Substitutions in a minibinder against an Oceanithermus phosphohistidine phosphatase

The target is a phosphohistidine phosphatase from Oceanithermus, or possibly one domain of it. The site is an exposed beta strand with the helices and loops around it.

Target sequence: MHLIRHARAQPRREGLPDGERALTAAGEAQAERLRAALERLEVRYALLWTSPLLRARQTADHLAPLAEVVAEEPALAGGWGPELLERLLVRGKTVAVVAHEPELSRVAAELLAGDPERAATFAFKKSGLLALRMRTGGAELRYLLTPGVLRRLL

Starting binder, 69 residues: SPEDAEEGTQRVEINADFSPEKAERILREVADLAAKIIPDHEVEIKPMELRLDGGGKWYVATIVLRRKR

Predicted complex (target, then binder):
């Protein structure tokens, strides 16, 4: 399972609903770098789950060429825990989840370290990706892709 | 929260390289997952439509989630 924070979006402002905050030009470039890196790693998704919020959906749209299925999951918009990720798995297949902080780092800390209070150690960068191997009662970290790493390699 | 809403929607896009029959099976599997995620909601699958754009060829469907009485 890959956990992905949406790329850089417009800041909050008057007259702009939070769910309609779109990716910036920098955010579009971040999402394309992530797609290119995943393509070089020969990553393919059976299912790409996304929060329905525009910034997450737009990030997922950049990754869509890597996926057989792209699905919005309203529960990913906020207030979710590790049980949601268990339900989003496809056995024997790689899935991705495009979502938000603070849930991403809290859930990563719980799965990898058994302690959601360690969320700051697992803080996601925008367009950042955490690759997990899901296990009974937790997860194994496979790799981490950050925008800083991607800019240096691509 | 989606769990508190009377009605929600889930958009699904399936690569049209799959046959229509396989795409329908995948859509039902995604709907079954949606029912497990929010078990207090009934699931209705709207008909798939074919979309062609610069990003490829996709079967597109909407799953509607309605809170059970």
């Amino acid at each position: 399972m890959h956990l992905i924070r949406h790329a850089r979006a417009q800041p909050r402002r008057e007259g702009l609903p939070d769910g309609e905050r779109a990716l910036t030009a920098a955010g579009e470039a971040q999402a394309e770098r992530l797609r290119a890196a995943l393509e070089r790693l020969e990553v393919r998704y059976a299912l790409l789950w996304t929060s329905p919020l525009l910034r997450a959906r737009q990030t997922a749209d950049h990754l869509a060429p890597l996926a057989e299925v792209v699905a919005e999951e309203p529960a990913l918009a906020g207030g979710w825990g590790p049980e949601l990720l268990e339900r989003l798995l496809v056995r024997g297949k790689t899935v991705a989840v495009v979502a938000h902080e603070p849930e991403l780092s809290r859930v990563a800390a719980e799965l990898l370290a058994g302690d959601p209070e360690r969320a700051a150690t697992f803080a996601f960068k925008k367009s950042g990706l955490l690759a997990l191997r899901m296990r009974t009662g937790g997860a194994e970290l496979r790799y981490l892709l950050t925008p800083g790493v991607l800019r240096r390699l691509l | 929260s989606p769990e508190d809403a009377e009605e929600g929607t889930q958009r699904v896009e399936i690569n049209a390289d799959f046959s229509p029959e396989k795409a329908e099976r995948i859509l039902r599997e995604v709907a079954d997952l949606a029912a497990k995620i929010i078990p207090d909601h009934e699931v209705e699958i709207k008909p798939m439509e074919l979309r062609l754009d610069g990003g490829g060829k996709w079967y597109v469907a909407t799953i509607v989630l309605r809170r059970k009485r």

The binder's first strand pairs with the target's E68 to E72, and its first helix lies over the target's W49 and reaches R87. All structures and changes in binding here are computed, with nothing measured. Each design alters the running best, initially the starting binder.

V12→I is predicted to diminish binding sharply. Binder V12, in the first strand, rests against target A71, and with isoleucine there is no reliable pose. The difference is just one carbon, which suggests a tight space.

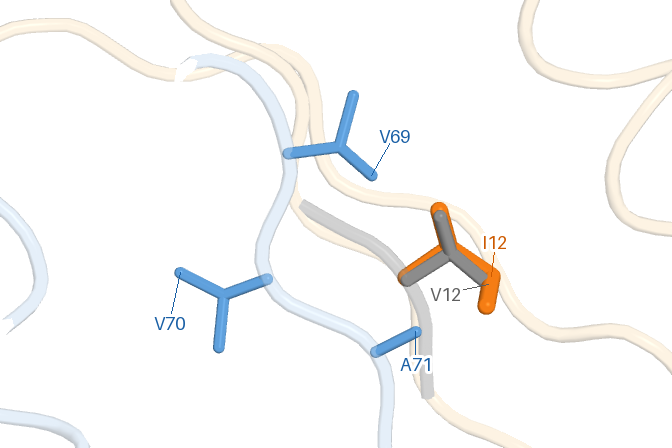
V12→I near target V69, V70 and A71, with the old side chain gray, the new one orange and target residues blue. Throughout, dashed lines are the polar contacts of just the one model drawn; a bond that most other predictions lack is treated as absent in the text.

With T9→R/L33→E, computed binding goes far down. Binder T9 only grazes target P74, whereas L33, on the helix, lies against target W49. The variant cannot be placed with confidence. A carboxylate is a plausible misfit against an indole ring, but the two substitutions cannot be separated.

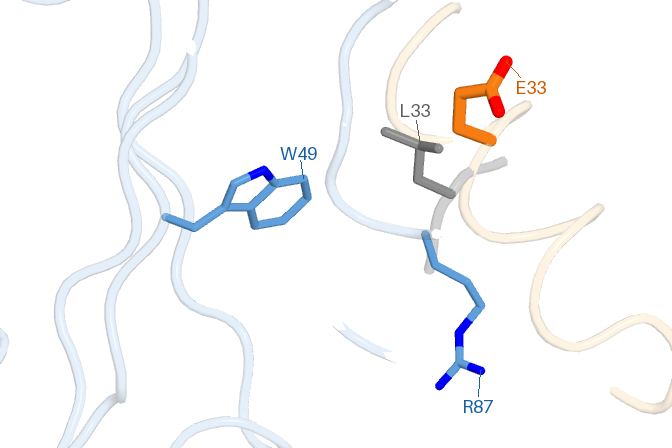
L33→E beside target W49 and R87.

R11→F/N15→D scores far below the running best. Binder R11 and N15 make backbone hydrogen bonds with target E72 and E68, respectively, and pack against them. No dependable pose remains. Aspartate may repel E68, and phenylalanine gives up a positive charge near E72, so either could be responsible.

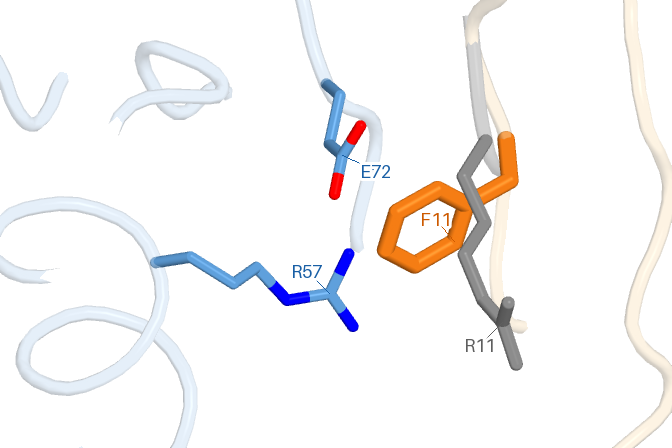
R11→F laid onto the earlier pose, with target R57 and E72.

K36→E is predicted to boost binding greatly. Binder K36, near the end of the helix, has a backbone hydrogen bond to target R87, while the glutamate only brushes that arginine. The gain is probably electrostatic, since a negative charge replaces a positive one beside R87. Elsewhere, binder R11 adds a backbone hydrogen bond to target E72 and no longer sits close to target R57. This design becomes the running best.

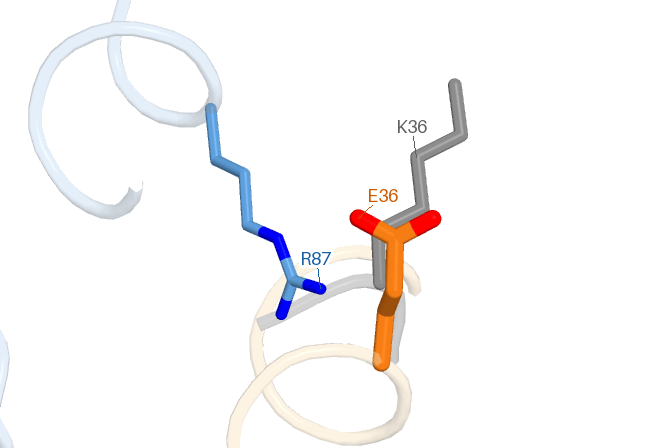
K36→E beside target R87.

V12→D makes the modelled interface deteriorate severely, and no trustworthy pose emerges. Aspartate would put a charge where the binder's valine meets target A71, likely at a high cost in desolvation. Taken with the isoleucine result, this suggests a need for something both small and nonpolar.

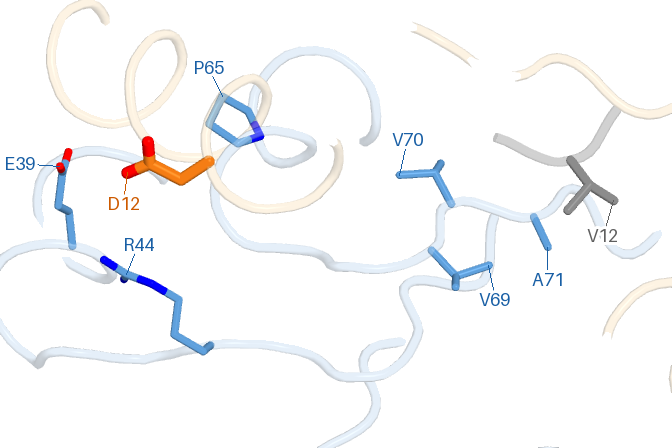
V12→D laid onto the earlier pose, with target E39, R44, P65, V69, V70 and A71.

For Q10→M/F18→R, predicted binding is greatly reduced. Binder Q10, in the first strand, hydrogen bonds to the backbone of target E72 and lies against E72 and P74, while the binder's loop residue F18 covers target E68. The new pose is uncertain. Methionine lacks glutamine's amide and arginine lacks the aromatic ring, and either loss may matter.

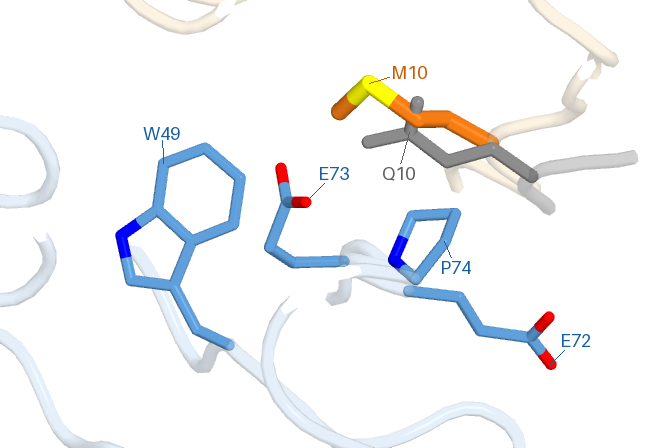
Q10→M among target W49, E72, E73 and P74.

I37→T sends computed binding steeply down. At the end of the binder's helix, I37 nestles against target E73 and L84. Threonine only skims target E73, A75 and R87, and is probably too small and polar to fill this partly hydrophobic spot.

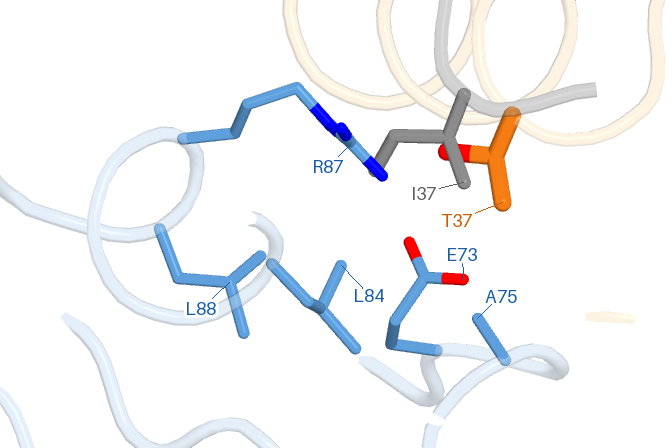
I37→T with target E73, A75, L84, R87 and L88.

N15→R/F18→A scores far below the running best. Both original residues touch target E68, with N15 pairing to its backbone, and neither replacement keeps a stable contact. The binder shifts, and its R11 loses a backbone hydrogen bond to target E72. The pair seems to secure this end of the strand, though their separate shares are unknown.

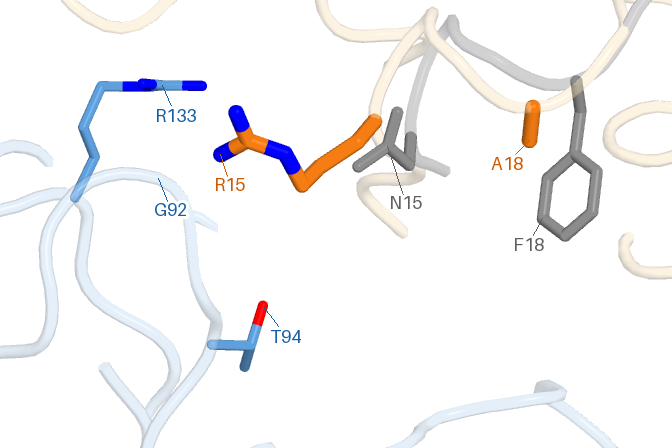
N15→R/F18→A with the old binder laid onto the new pose, near target G92, T94 and R133.

With R11→Q, predicted binding is much reduced. Glutamine keeps the backbone hydrogen bonds and the packing with target E72, so the local contacts do not explain the drop. Farther off, binder W58 loses touch with target A64, and binder E13 is no longer close to target D61. Removing a positive charge near the acidic E72 may contribute, as it may in the phenylalanine variant.

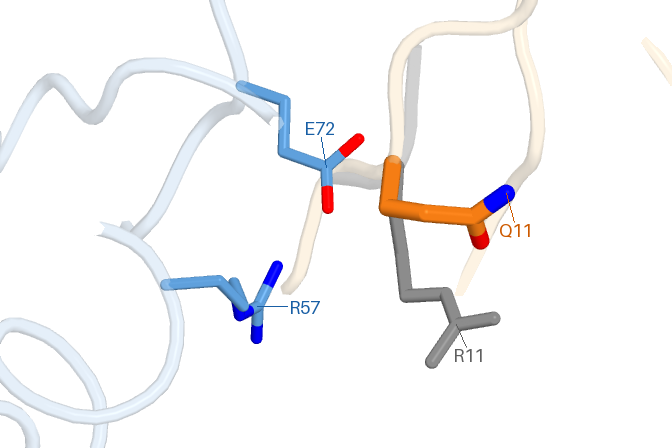
R11→Q beside target R57 and E72.

Q10→E is predicted to diminish binding drastically, leaving no reliable pose. Glutamate has nearly glutamine's shape, but its side chain cannot donate a hydrogen bond to the backbone of target E72. It would also bring a negative charge up against the target's E72 and E73.

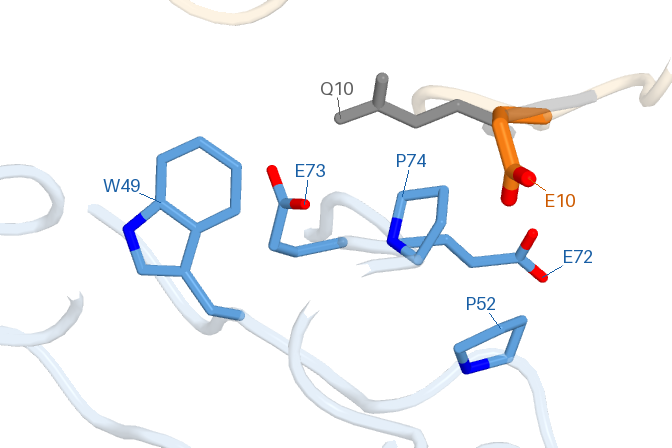
Q10→E laid onto the earlier pose, with target W49, P52, E72, E73 and P74.

Under Q10→L, the modelled interface deteriorates badly, and again the binder cannot be confidently placed. Leucine is neutral, so repulsion cannot be the whole story at this position. The missing hydrogen bond to target E72 is a likelier common cause.

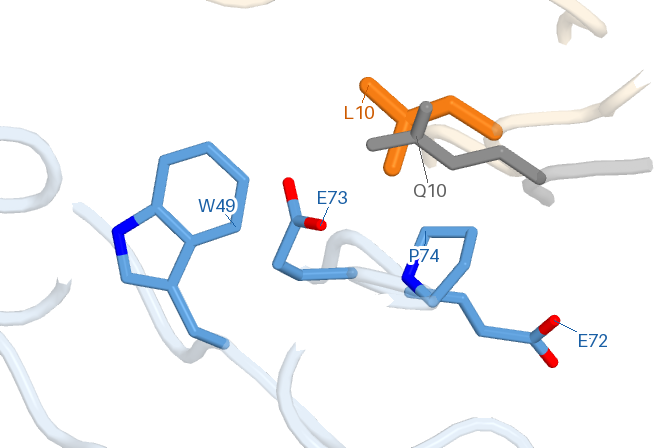
Q10→L among target W49, E72, E73 and P74.

For V30→M/E36→R, computed binding goes far down. On the binder's helix, methionine keeps valine's contact with target W49 and also reaches L47, while arginine loses glutamate's light touch on target R87. Binder Q10 gains a hydrogen bond to target E73, and binder I37 meets R87, but the first strand loses its packing against target P74 and A71 and a backbone hydrogen bond to E72. A positive charge near R87 could hurt, consistent with the lysine result, or the longer methionine could lever the strand away.

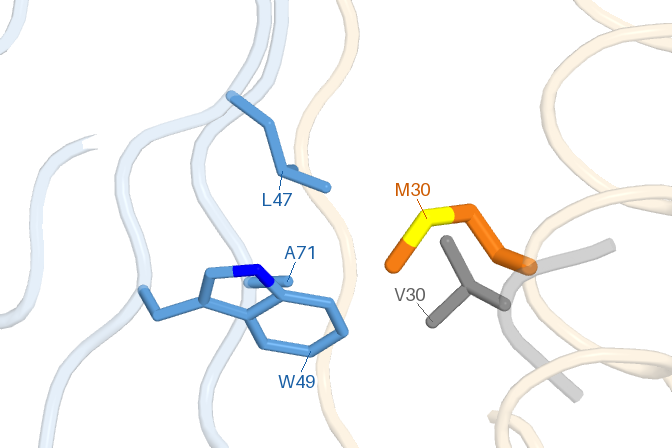
V30→M with target L47, W49 and A71.

Q10→I scores far below the running best. Isoleucine still lies against target E72 and P74, but the hydrogen bond to the E72 backbone is gone. This is the clearest sign that packing alone is insufficient here, and every replacement tried for binder Q10 lacks its side-chain donor.

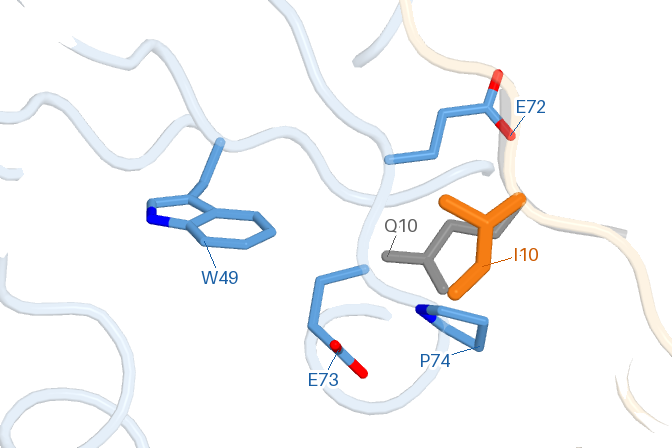
Q10→I among target W49, E72, E73 and P74.

With I38→Y, the modelled interface improves. Binder I38, in the loop after the helix, hardly reaches target P74. Tyrosine lies against target E73 and P74 and hydrogen bonds to E73 and the backbone of A75, so a long ring with a polar tip appears to suit this corner. The gain comes even though binder I37 leaves target L84 and binder R11 is again near target R57. Y38 joins E36 in the running best.

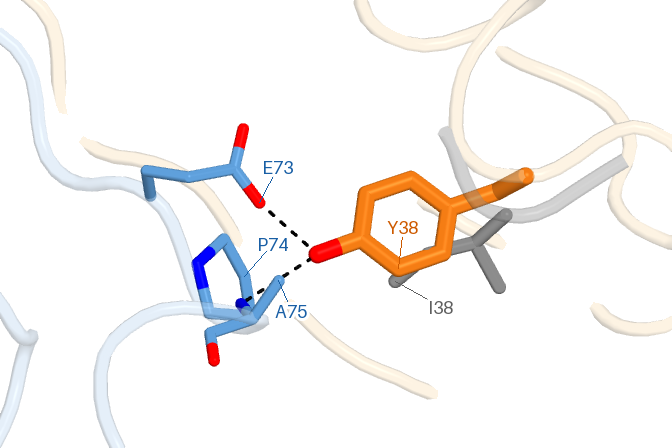
I38→Y with target E73, P74 and A75.

K46→E leaves predicted binding essentially unchanged. Neither side chain at this binder loop position makes a lasting contact with the target, which presumably explains why reversing the charge does so little. The running best keeps K46.

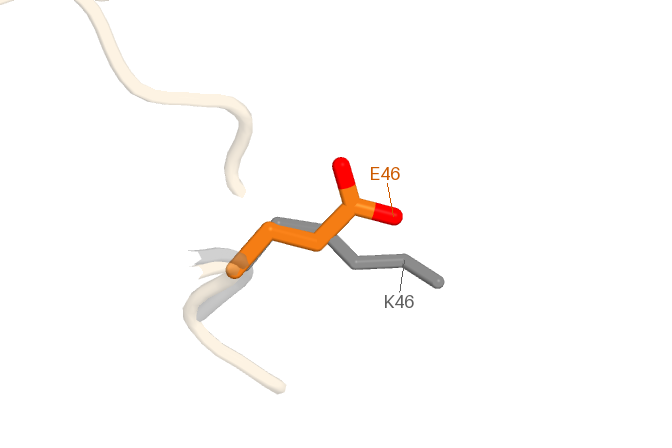
K46→E, with no target residue close enough to be drawn.

E13→R/G55→T is predicted to boost binding. Binder E13, in the first strand, forms a salt bridge with target R57 but also sits near the negative charge of target D61. Arginine bridges to D61 instead, keeps the backbone pairing with target V70 and adds packing there. In a binder loop, T55 reaches target A64, where glycine has no stable contact. Binder R11 also gains a salt bridge with target E72 and packs against R57. Either substitution could supply the gain, and both are carried forward.

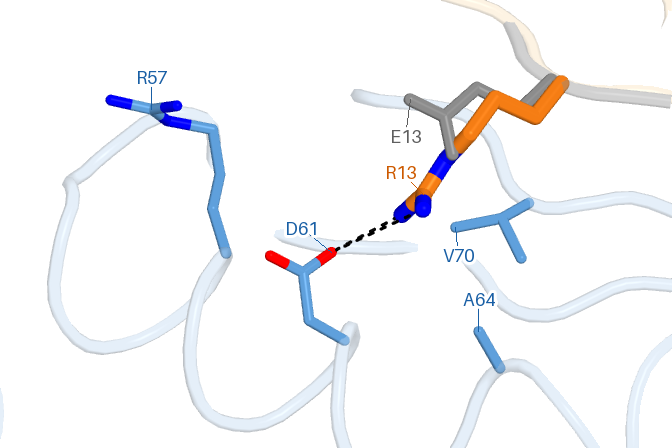
E13→R with target R57, D61, A64 and V70.

The best design overall is E13→R/K36→E/I38→Y/G55→T. It scores far above the starting binder, and its interface is predicted with confidence.

Final sequence: SPEDAEEGTQRVRINADFSPEKAERILREVADLAAEIYPDHEVEIKPMELRLDGTGKWYVATIVLRRKR

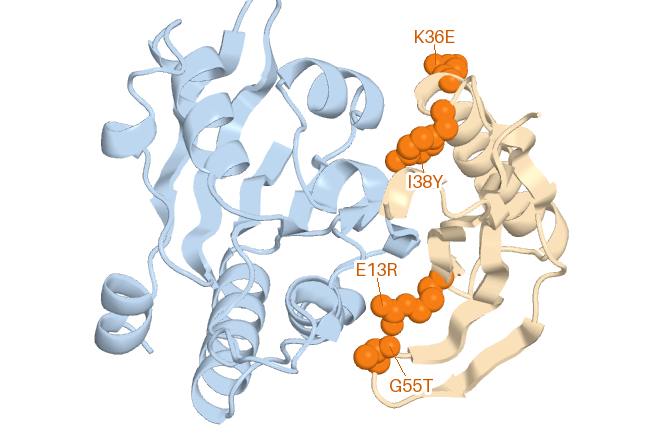
The final complex, with the target pale blue, the binder pale orange and the side chains that differ from the start as orange spheres.

Against this target, the predictions favor a binder strand paired with the target's E68, V70 and E72. On that strand they favor glutamine at 10 to hydrogen bond with the target backbone, arginine at 11 beside target E72, and a compact valine at 12 against target A71. Binder N15 and F18 are best kept together at target E68. Arginine at 13, facing target D61, and threonine at 55, on target A64, are supported only as a pair.

Along the binder's helix, the predictions favor nonpolar V30 and L33 over target W49, though neither is varied alone, and isoleucine over threonine at 37. They also favor glutamate at 36, which forms a salt bridge with target R87 in the final model, and tyrosine at 38 for both packing and hydrogen bonds. They argue against extra bulk or charge at binder position 12, losing the donor at 10, removing the arginine at 11, and placing a positive side chain at 36, beside the target's R87.